Researcher: Which surface does this minibinder cover on its target, a BFN domain-containing protein from Thermotogota?

Target: MLQVRLRGLALDQSNSPVVILEVEKTNKGFGIWIGPFEAEALALAISGKDFPRPLTYDLFVNTVTQLGGVFEKAVIGQVKDNVYYASLHLQDRTGQLYVVDARPSDCLVLAVKKGFPIFVEDSVFKESSIDLSNLQTDALQHGQEEDTEGFKKFVENLDIEELKKHFRSKEDDSETS

Starting binder: MPNLELAMRLIRFYEDGSTITIDLYEDKKTKEIVSAKVYAEGREATPEEVLKIIKEFLAIISR

The predicted pose of the binder on its target:
Amino acid sequence: MLQVRLRGLALDQSNSPVVILEVEKTNKGFGIWIGPFEAEALALAISGKDFPRPLTYDLFVNTVTQLGGVFEKAVIGQVKDNVYYASLHLQDRTGQLYVVDARPSDCLVLAVKKGFPIFVEDSVFKESSIDLSNLQTDALQHGQEEDTEGFKKFVENLDIEELKKHFRSKEDDSETS
Amino acid sequence: MPNLELAMRLIRFYEDGSTITIDLYEDKKTKEIVSAKVYAEGREATPEEVLKIIKEFLAIISR
Repeated sequence: MLQVRLRGLALDQSNSPVVILEVEKTNKGFGIWIGPFEAEALALAISGKDFPRPLTYDLFVNTVTQLGGVFEKAVIGQVKDNVYYASLHLQDRTGQLYVVDARPSDCLVLAVKKGFPIFVEDSVFKESSIDLSNLQTDALQHGQEEDTEGFKKFVENLDIEELKKHFRSKEDDSETS
Repeated sequence: MPNLELAMRLIRFYEDGSTITIDLYEDKKTKEIVSAKVYAEGREATPEEVLKIIKEFLAIISR
């Protein structure tokens, strides 16, 4: 199993959020499509915003811990037809292991809140991950203190041909649900 | 302009809690990306890092 880390979140106009995951100690990553409510819950958990009342995820964590449970890890163990299956690994007071079926999105929210690690099985990693190393050139680390006119010109002159490739593929699919 | 529409929002999370958010705008008629806005929180965004984020996220999304 390989440990994964949350790299980011992408939101499109169709309100179909994608969680971007990186596989630690590799140059590879993959995305998981999640629901809009789960994306909002994830963003809130990352922001660390305090709410006067517990959210559903807080209630779940409190319930598990009050019953003497301990969060061990989550595992993204299977992908079938672009549906990802995860399991949440818990222990009770006696150290008995419980493996609970869960959505990867919920595991991510819980992991942000409780700090337990998330893993991906090798089969999912091999099937889903893409190589990001072509995007990690030394040229990408130039001039990091600049928020000046040079930065504005760079953004205005983004590689439109590269962006068009991605959005042309998306445009062909944009009329689905 | 009335012909520009938010196409996508990309949010890069870093371990120190900082973020870079990139809003990509498209022309409604051509469906081409014509501009971007960058918001950085807790760190500075370089043009190189912004491009890296865009390329990485779009490569994953377009898969």

Modeller: The binder's first strand pairs with the target's edge strand from Arg7 to Leu11. Its helix lies over target Ile20, Phe30 and Leu132 and reaches Phe151 and Phe154. All structures and outcomes here are computed predictions, with no experimental measurement behind them.

Researcher: Taking the start as our reference, how is binding affected by L10R/F13G/S62G?

Modeller: Very negatively, in the prediction, which gives no reliable complex. In the binder's first strand, Leu10 touched target Ala10, and Phe13 lay against target Leu6, Leu9 and Ile46. Helix residue Ser62 only grazed the target. Losing the ring is a plausible cause, since glycine leaves that hydrophobic patch uncovered.

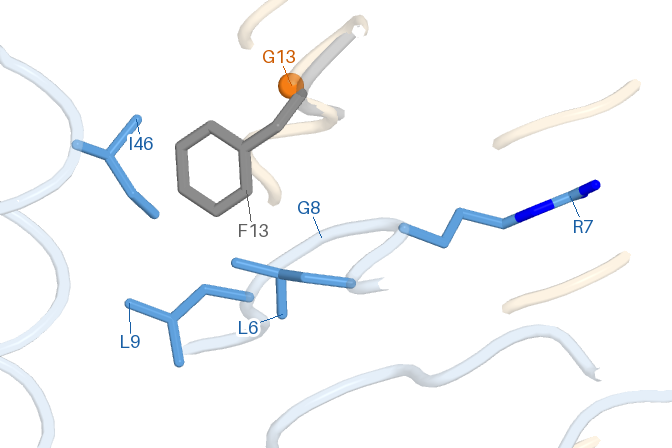
F13G overlaid on the reference pose near target Leu6, Leu9 and Ile46, with the old side chain gray, the new orange and target residues blue. Throughout, dashed lines are the polar contacts of just the one model drawn; the description keeps to bonds found in a majority of the models.

Researcher: Is L10N/F57Q a neutral change?

Modeller: No, it is predicted to be very detrimental. Binder Asn10 still meets target Ala10. The helix's Phe57 covered target Arg7, Gly8 and Ile20, whereas Gln57 hydrogen-bonds to the target's Leu11 backbone as the binder moves. Polar amides probably replace these nonpolar side chains poorly.

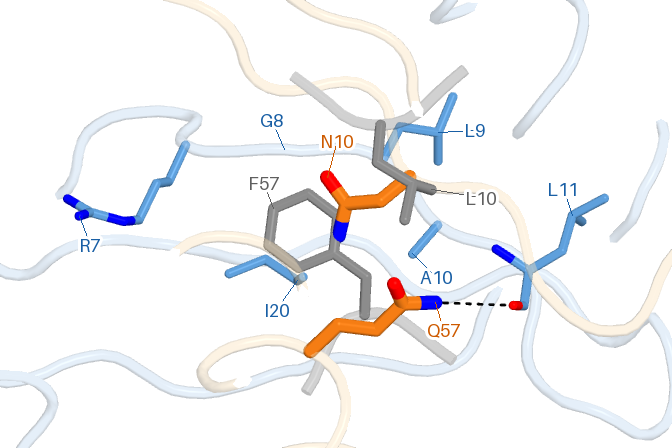
F57Q and L10N with target Arg7 through Leu11 and Ile20.

Researcher: Is M8D/E44D/A45I a stronger binder than the reference, or a weaker one?

Modeller: A stronger one by prediction, so it becomes the reference. Binder Met8 rested against target Asp12 and Phe167, while Asp8 hydrogen-bonds to the target's Gln13 backbone. Loop residues 44 and 45 make no lasting contact. The binder resettles, and its third strand gains backbone bonds to target Asn157 and Asp159. That may help, but no single mutation can take the credit.

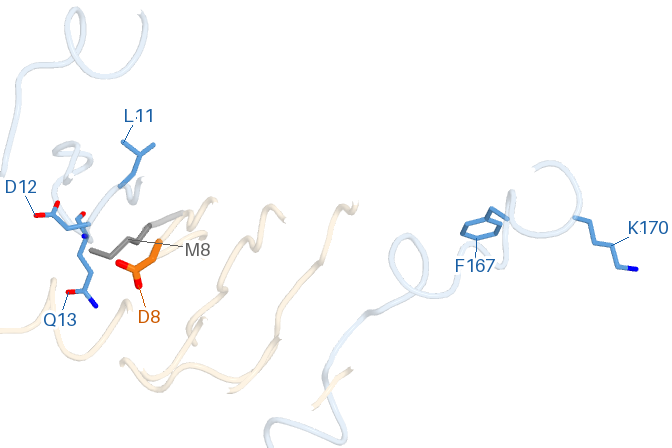
M8D near target Asp12, Gln13 and Phe167.

Researcher: Will the target be bound less tightly after E15D/A40Y/E56R?

Modeller: Yes, far less tightly in the prediction, with no dependable pose. Binder Glu15, in a loop, and Glu56, in the helix, formed salt bridges with target Arg5 and Arg7 respectively. Aspartate shortens the first reach, and arginine would put like charges together at the second. Binder Ala40 had little contact to lose.

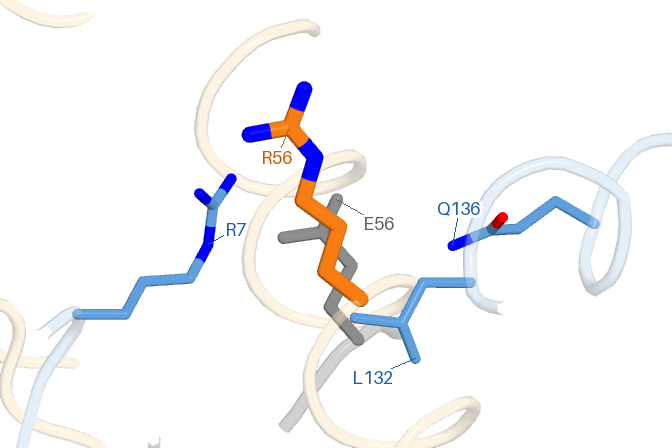
E56R overlaid on the reference pose, with target Arg7, Leu132 and Gln136.

Researcher: Does I45F/I54L/I61M reduce the binder's hold?

Modeller: Yes, the predicted hold is reduced. Binder Phe45 only brushes target Phe167. In the helix, position 54 trades target Phe154 for Phe151, and position 61 trades target Asp12 and Val18 for Ala10. The binder also shifts, so the branched isoleucines may suit this surface better.

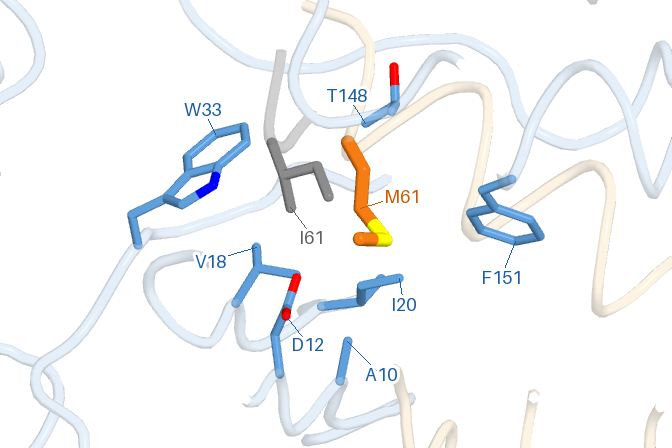
I61M among target Ala10, Asp12, Val18 and Phe151.

Researcher: How is binding affected by D8I/A36M/K55R?

Modeller: Negatively, according to the model. Binder Ile8 cannot make aspartate's side-chain hydrogen bond. Third-strand Ala36 touched target Phe154 and paired with Asp159, whereas Met36 meets target Val155. Binder Arg55 largely loses lysine's contact with target Gln136. Any of these could contribute.

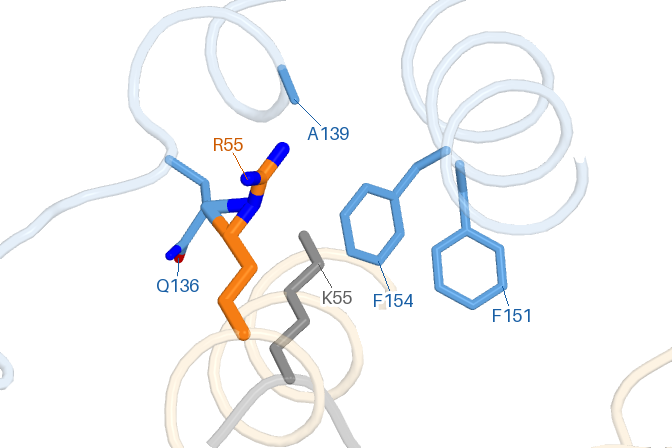
K55R near target Gln136 and Ala139.

Researcher: Is A36L/A40D/E56A neutral for binding?

Modeller: No, it is predicted to be highly detrimental, and no trustworthy complex emerges. Binder Ala56 cannot bridge to target Arg7. Binder Asp40 would bring negative charge near target Glu162, and the larger Leu36 might crowd target Phe154.

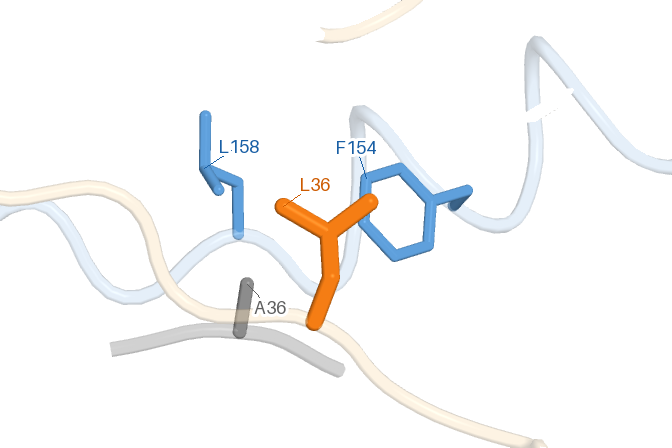
A36L overlaid on the reference pose beside target Phe154 and Leu158.

Researcher: Which better describes Y39F/K55H/E56Q, stronger or weaker?

Modeller: Weaker, as modelled. Binder Phe39 gains contact with target Leu163, and His55 stays against target Gln136. Binder Gln56 hydrogen-bonds to target Arg7 and the Leu132 backbone but has no charge. I infer that these bonds may not fully replace the salt bridge.

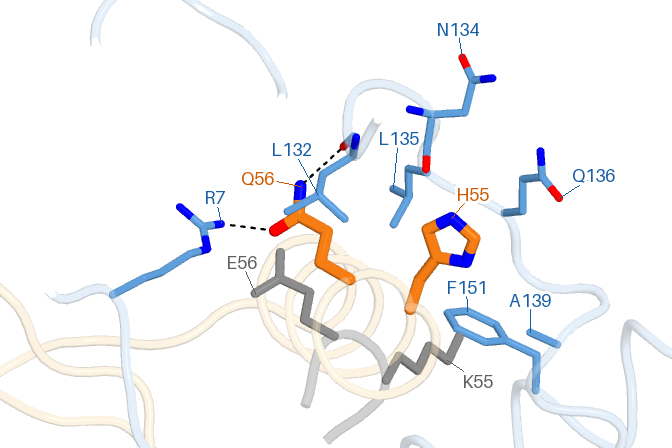
E56Q and K55H with target Arg7, Leu132 and Gln136.

Researcher: Will E15Q/A36I/E56G loosen binding?

Modeller: Yes, the prediction is much looser, without a credible pose. The binder loses the acids that paired with target Arg5 and Arg7. Glycine also tends to destabilize helices, and Ile36 adds bulk beside target Phe154.

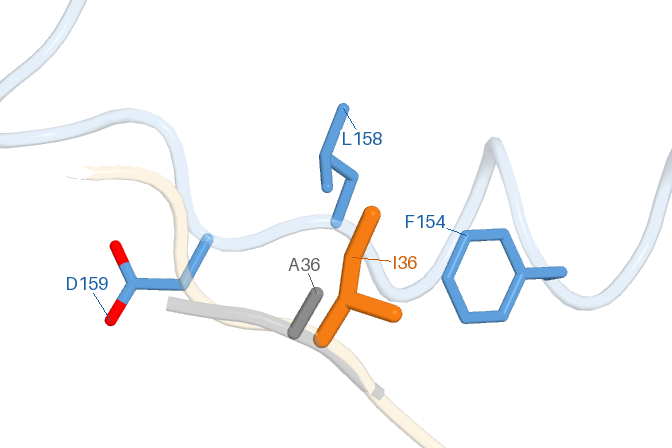
A36I overlaid on the reference pose near target Phe154, Leu158 and Asp159.

Researcher: Does F13L/I45V/K55M weaken the hold?

Modeller: Yes, the predicted hold drops sharply, and the binder's placement is uncertain. Binder position 45 had no consistent contact, and Lys55 lay against target Gln136. Leucine at 13 stays hydrophobic but may cover target Leu6, Leu9 and Ile46 less well than a ring, though this trial does not isolate it.

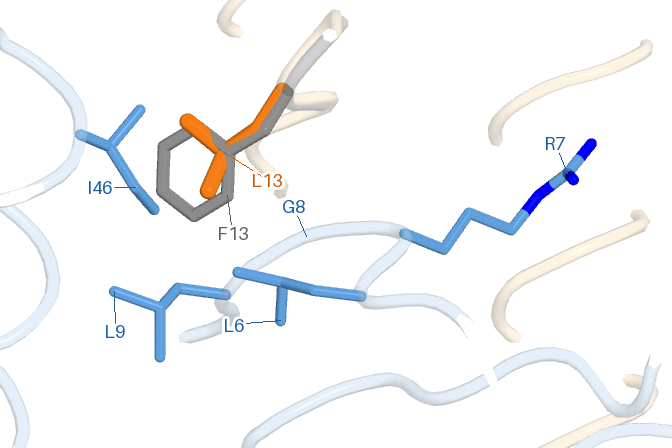
F13L overlaid on the reference pose with target Leu6 through Leu9 and Ile46.

Researcher: What does E26R/A40K do to binding?

Modeller: It is predicted to harm it greatly. In the binder's second strand, Arg26 skims target Gln13 much as glutamate did. Binder position 40 goes from grazing target Glu162 to touching Phe167, and the binder moves, losing third-strand bonds. The long lysine may fit that strand's position poorly.

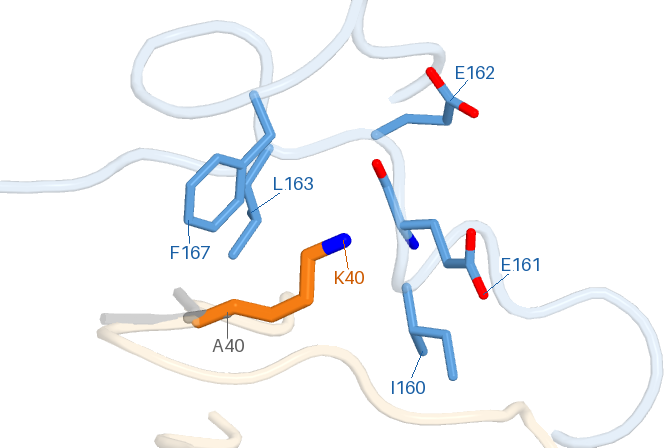
A40K beside target Ile160 through Leu163 and Phe167.

Researcher: Is R9F/E26L a neutral change?

Modeller: No, the model finds it very detrimental and gives no convincing pose. Binder Arg9 lay along target Leu11 and paired with its backbone, while Glu26 hardly met the target. Phenylalanine could make the same backbone bonds, so the contacts leave this unexplained.

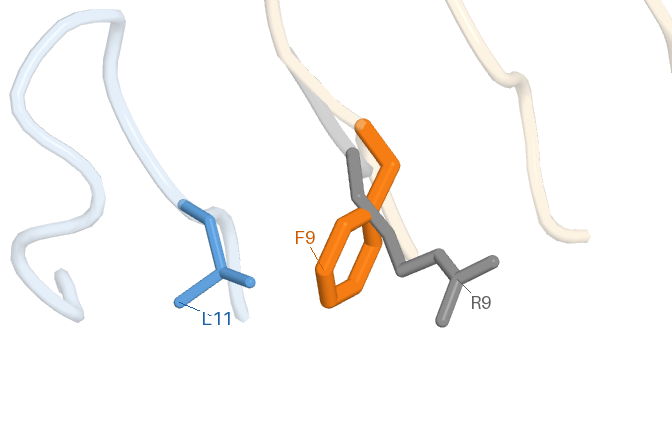
R9F overlaid on the reference pose next to target Leu11.

Researcher: Is D8M/R12H/A36H stronger or weaker than the reference?

Modeller: Neither; it is predicted to bind about equally, and the reference stays. Binder Met8 swaps a hydrogen bond for contact with target Asp12, Gln13 and Phe151. Binder His12 still touches target Arg7, shedding both a backbone hydrogen bond and a like-charge pairing. Binder His36 leaves target Phe154 for Leu163 and His166. Gains and losses may cancel.

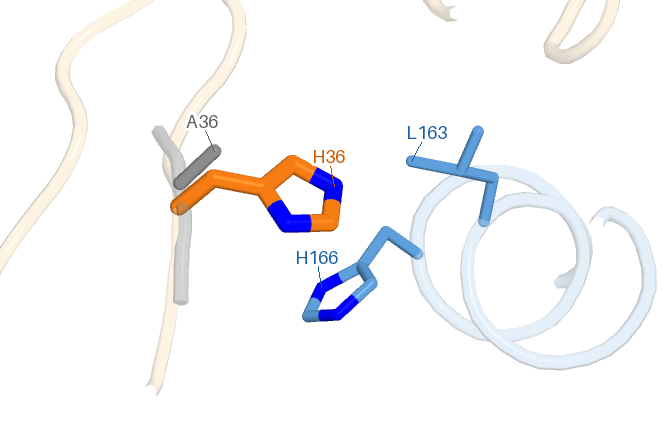
A36H with target Leu163 and His166, the earlier binder overlaid on the new pose.

Researcher: Will the target be held less tightly after V38S/V50M/E56M?

Modeller: Yes, much less tightly by prediction. Binder Val38 paired with the target's Asp159 backbone, but Ser38, a poorer strand former, has no stable contact. Helix position 50 stays marginal. Binder Met56 keeps touching target Leu132 but loses the Arg7 salt bridge, suggesting that nonpolar contact alone is insufficient there.

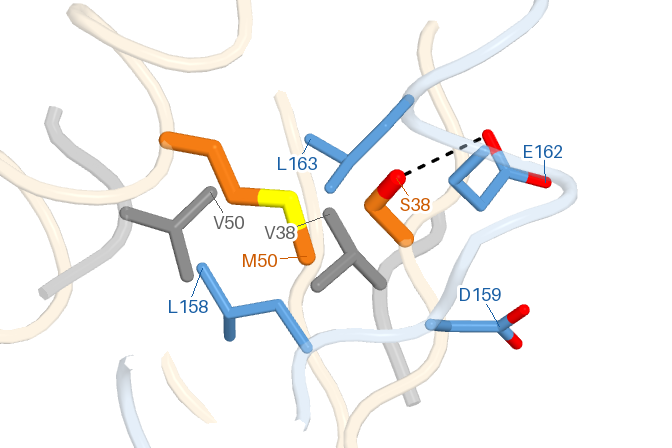
V38S and V50M near target Leu158, Asp159, Glu162 and Leu163.

Researcher: Does E26H/T46W reduce the hold?

Modeller: Yes, the computed hold is greatly reduced. Binder His26 only skims target Gln13, and loop position 46 has no regular contact before or after. The binder repositions and loses third-strand bonds, but the mutated residues' contacts do not explain why.

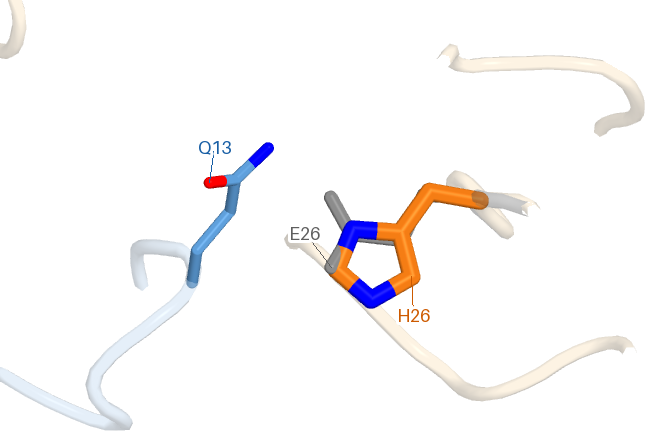
E26H beside target Gln13, the earlier binder overlaid on the new pose.

Researcher: How is binding affected by D8M/E26R?

Modeller: Positively, in the prediction, and this becomes the reference. Binder Met8 gives up aspartate's hydrogen bond to lie against target Asp12 and Gln13, while binder Arg26 now hydrogen-bonds to that glutamine. Both mutations appeared earlier in variants that did not improve, so their effect seems to depend on context. The third-strand bonds to target Asn157 and Asp159 disappear here too, so they appear dispensable.

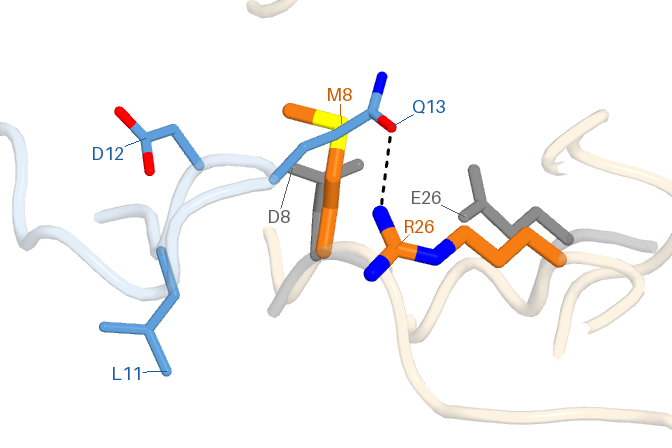
D8M and E26R with target Leu11, Asp12 and Gln13.

Researcher: Which design is best overall?

Modeller: That one. It carries E26R/E44D/A45I relative to the start, with Met8 restored, and is predicted to bind far better, through a confidently modelled interface.

Final binder: MPNLELAMRLIRFYEDGSTITIDLYRDKKTKEIVSAKVYAEGRDITPEEVLKIIKEFLAIISR

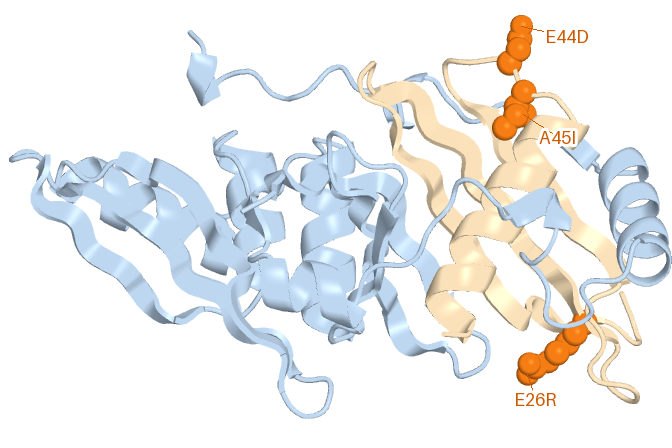
The final complex, with the target pale blue, the binder pale orange and side chains that differ from the start as orange spheres.

Researcher: What does this target want from a binder?

Modeller: The predictions favor backbone pairing on two fronts: binder residues 9, 11 and 13 with target Leu11, Leu9 and Arg7, and binder Val38 and Ala40 with the target's Glu161 to Leu163 stretch, where binder Lys37 adds a salt bridge to Glu161.

They favor aromatic rings at binder 13 and 57, over target Leu9 and Ile46 and over Gly8 and Ile20 respectively. Aliphatic helix residues at 51, 54 and 60 cover the target's Phe151 and Phe30 patches. Glutamates at binder 15 and 56 complement target Arg5 and Arg7, and Met8 with Arg26 suits target Gln13.

They argue against removing the charge at binder 56, replacing those rings, or enlarging Ala40. Every variant with such a change fared worse, although each also carried other mutations, so the individual preferences remain inferences.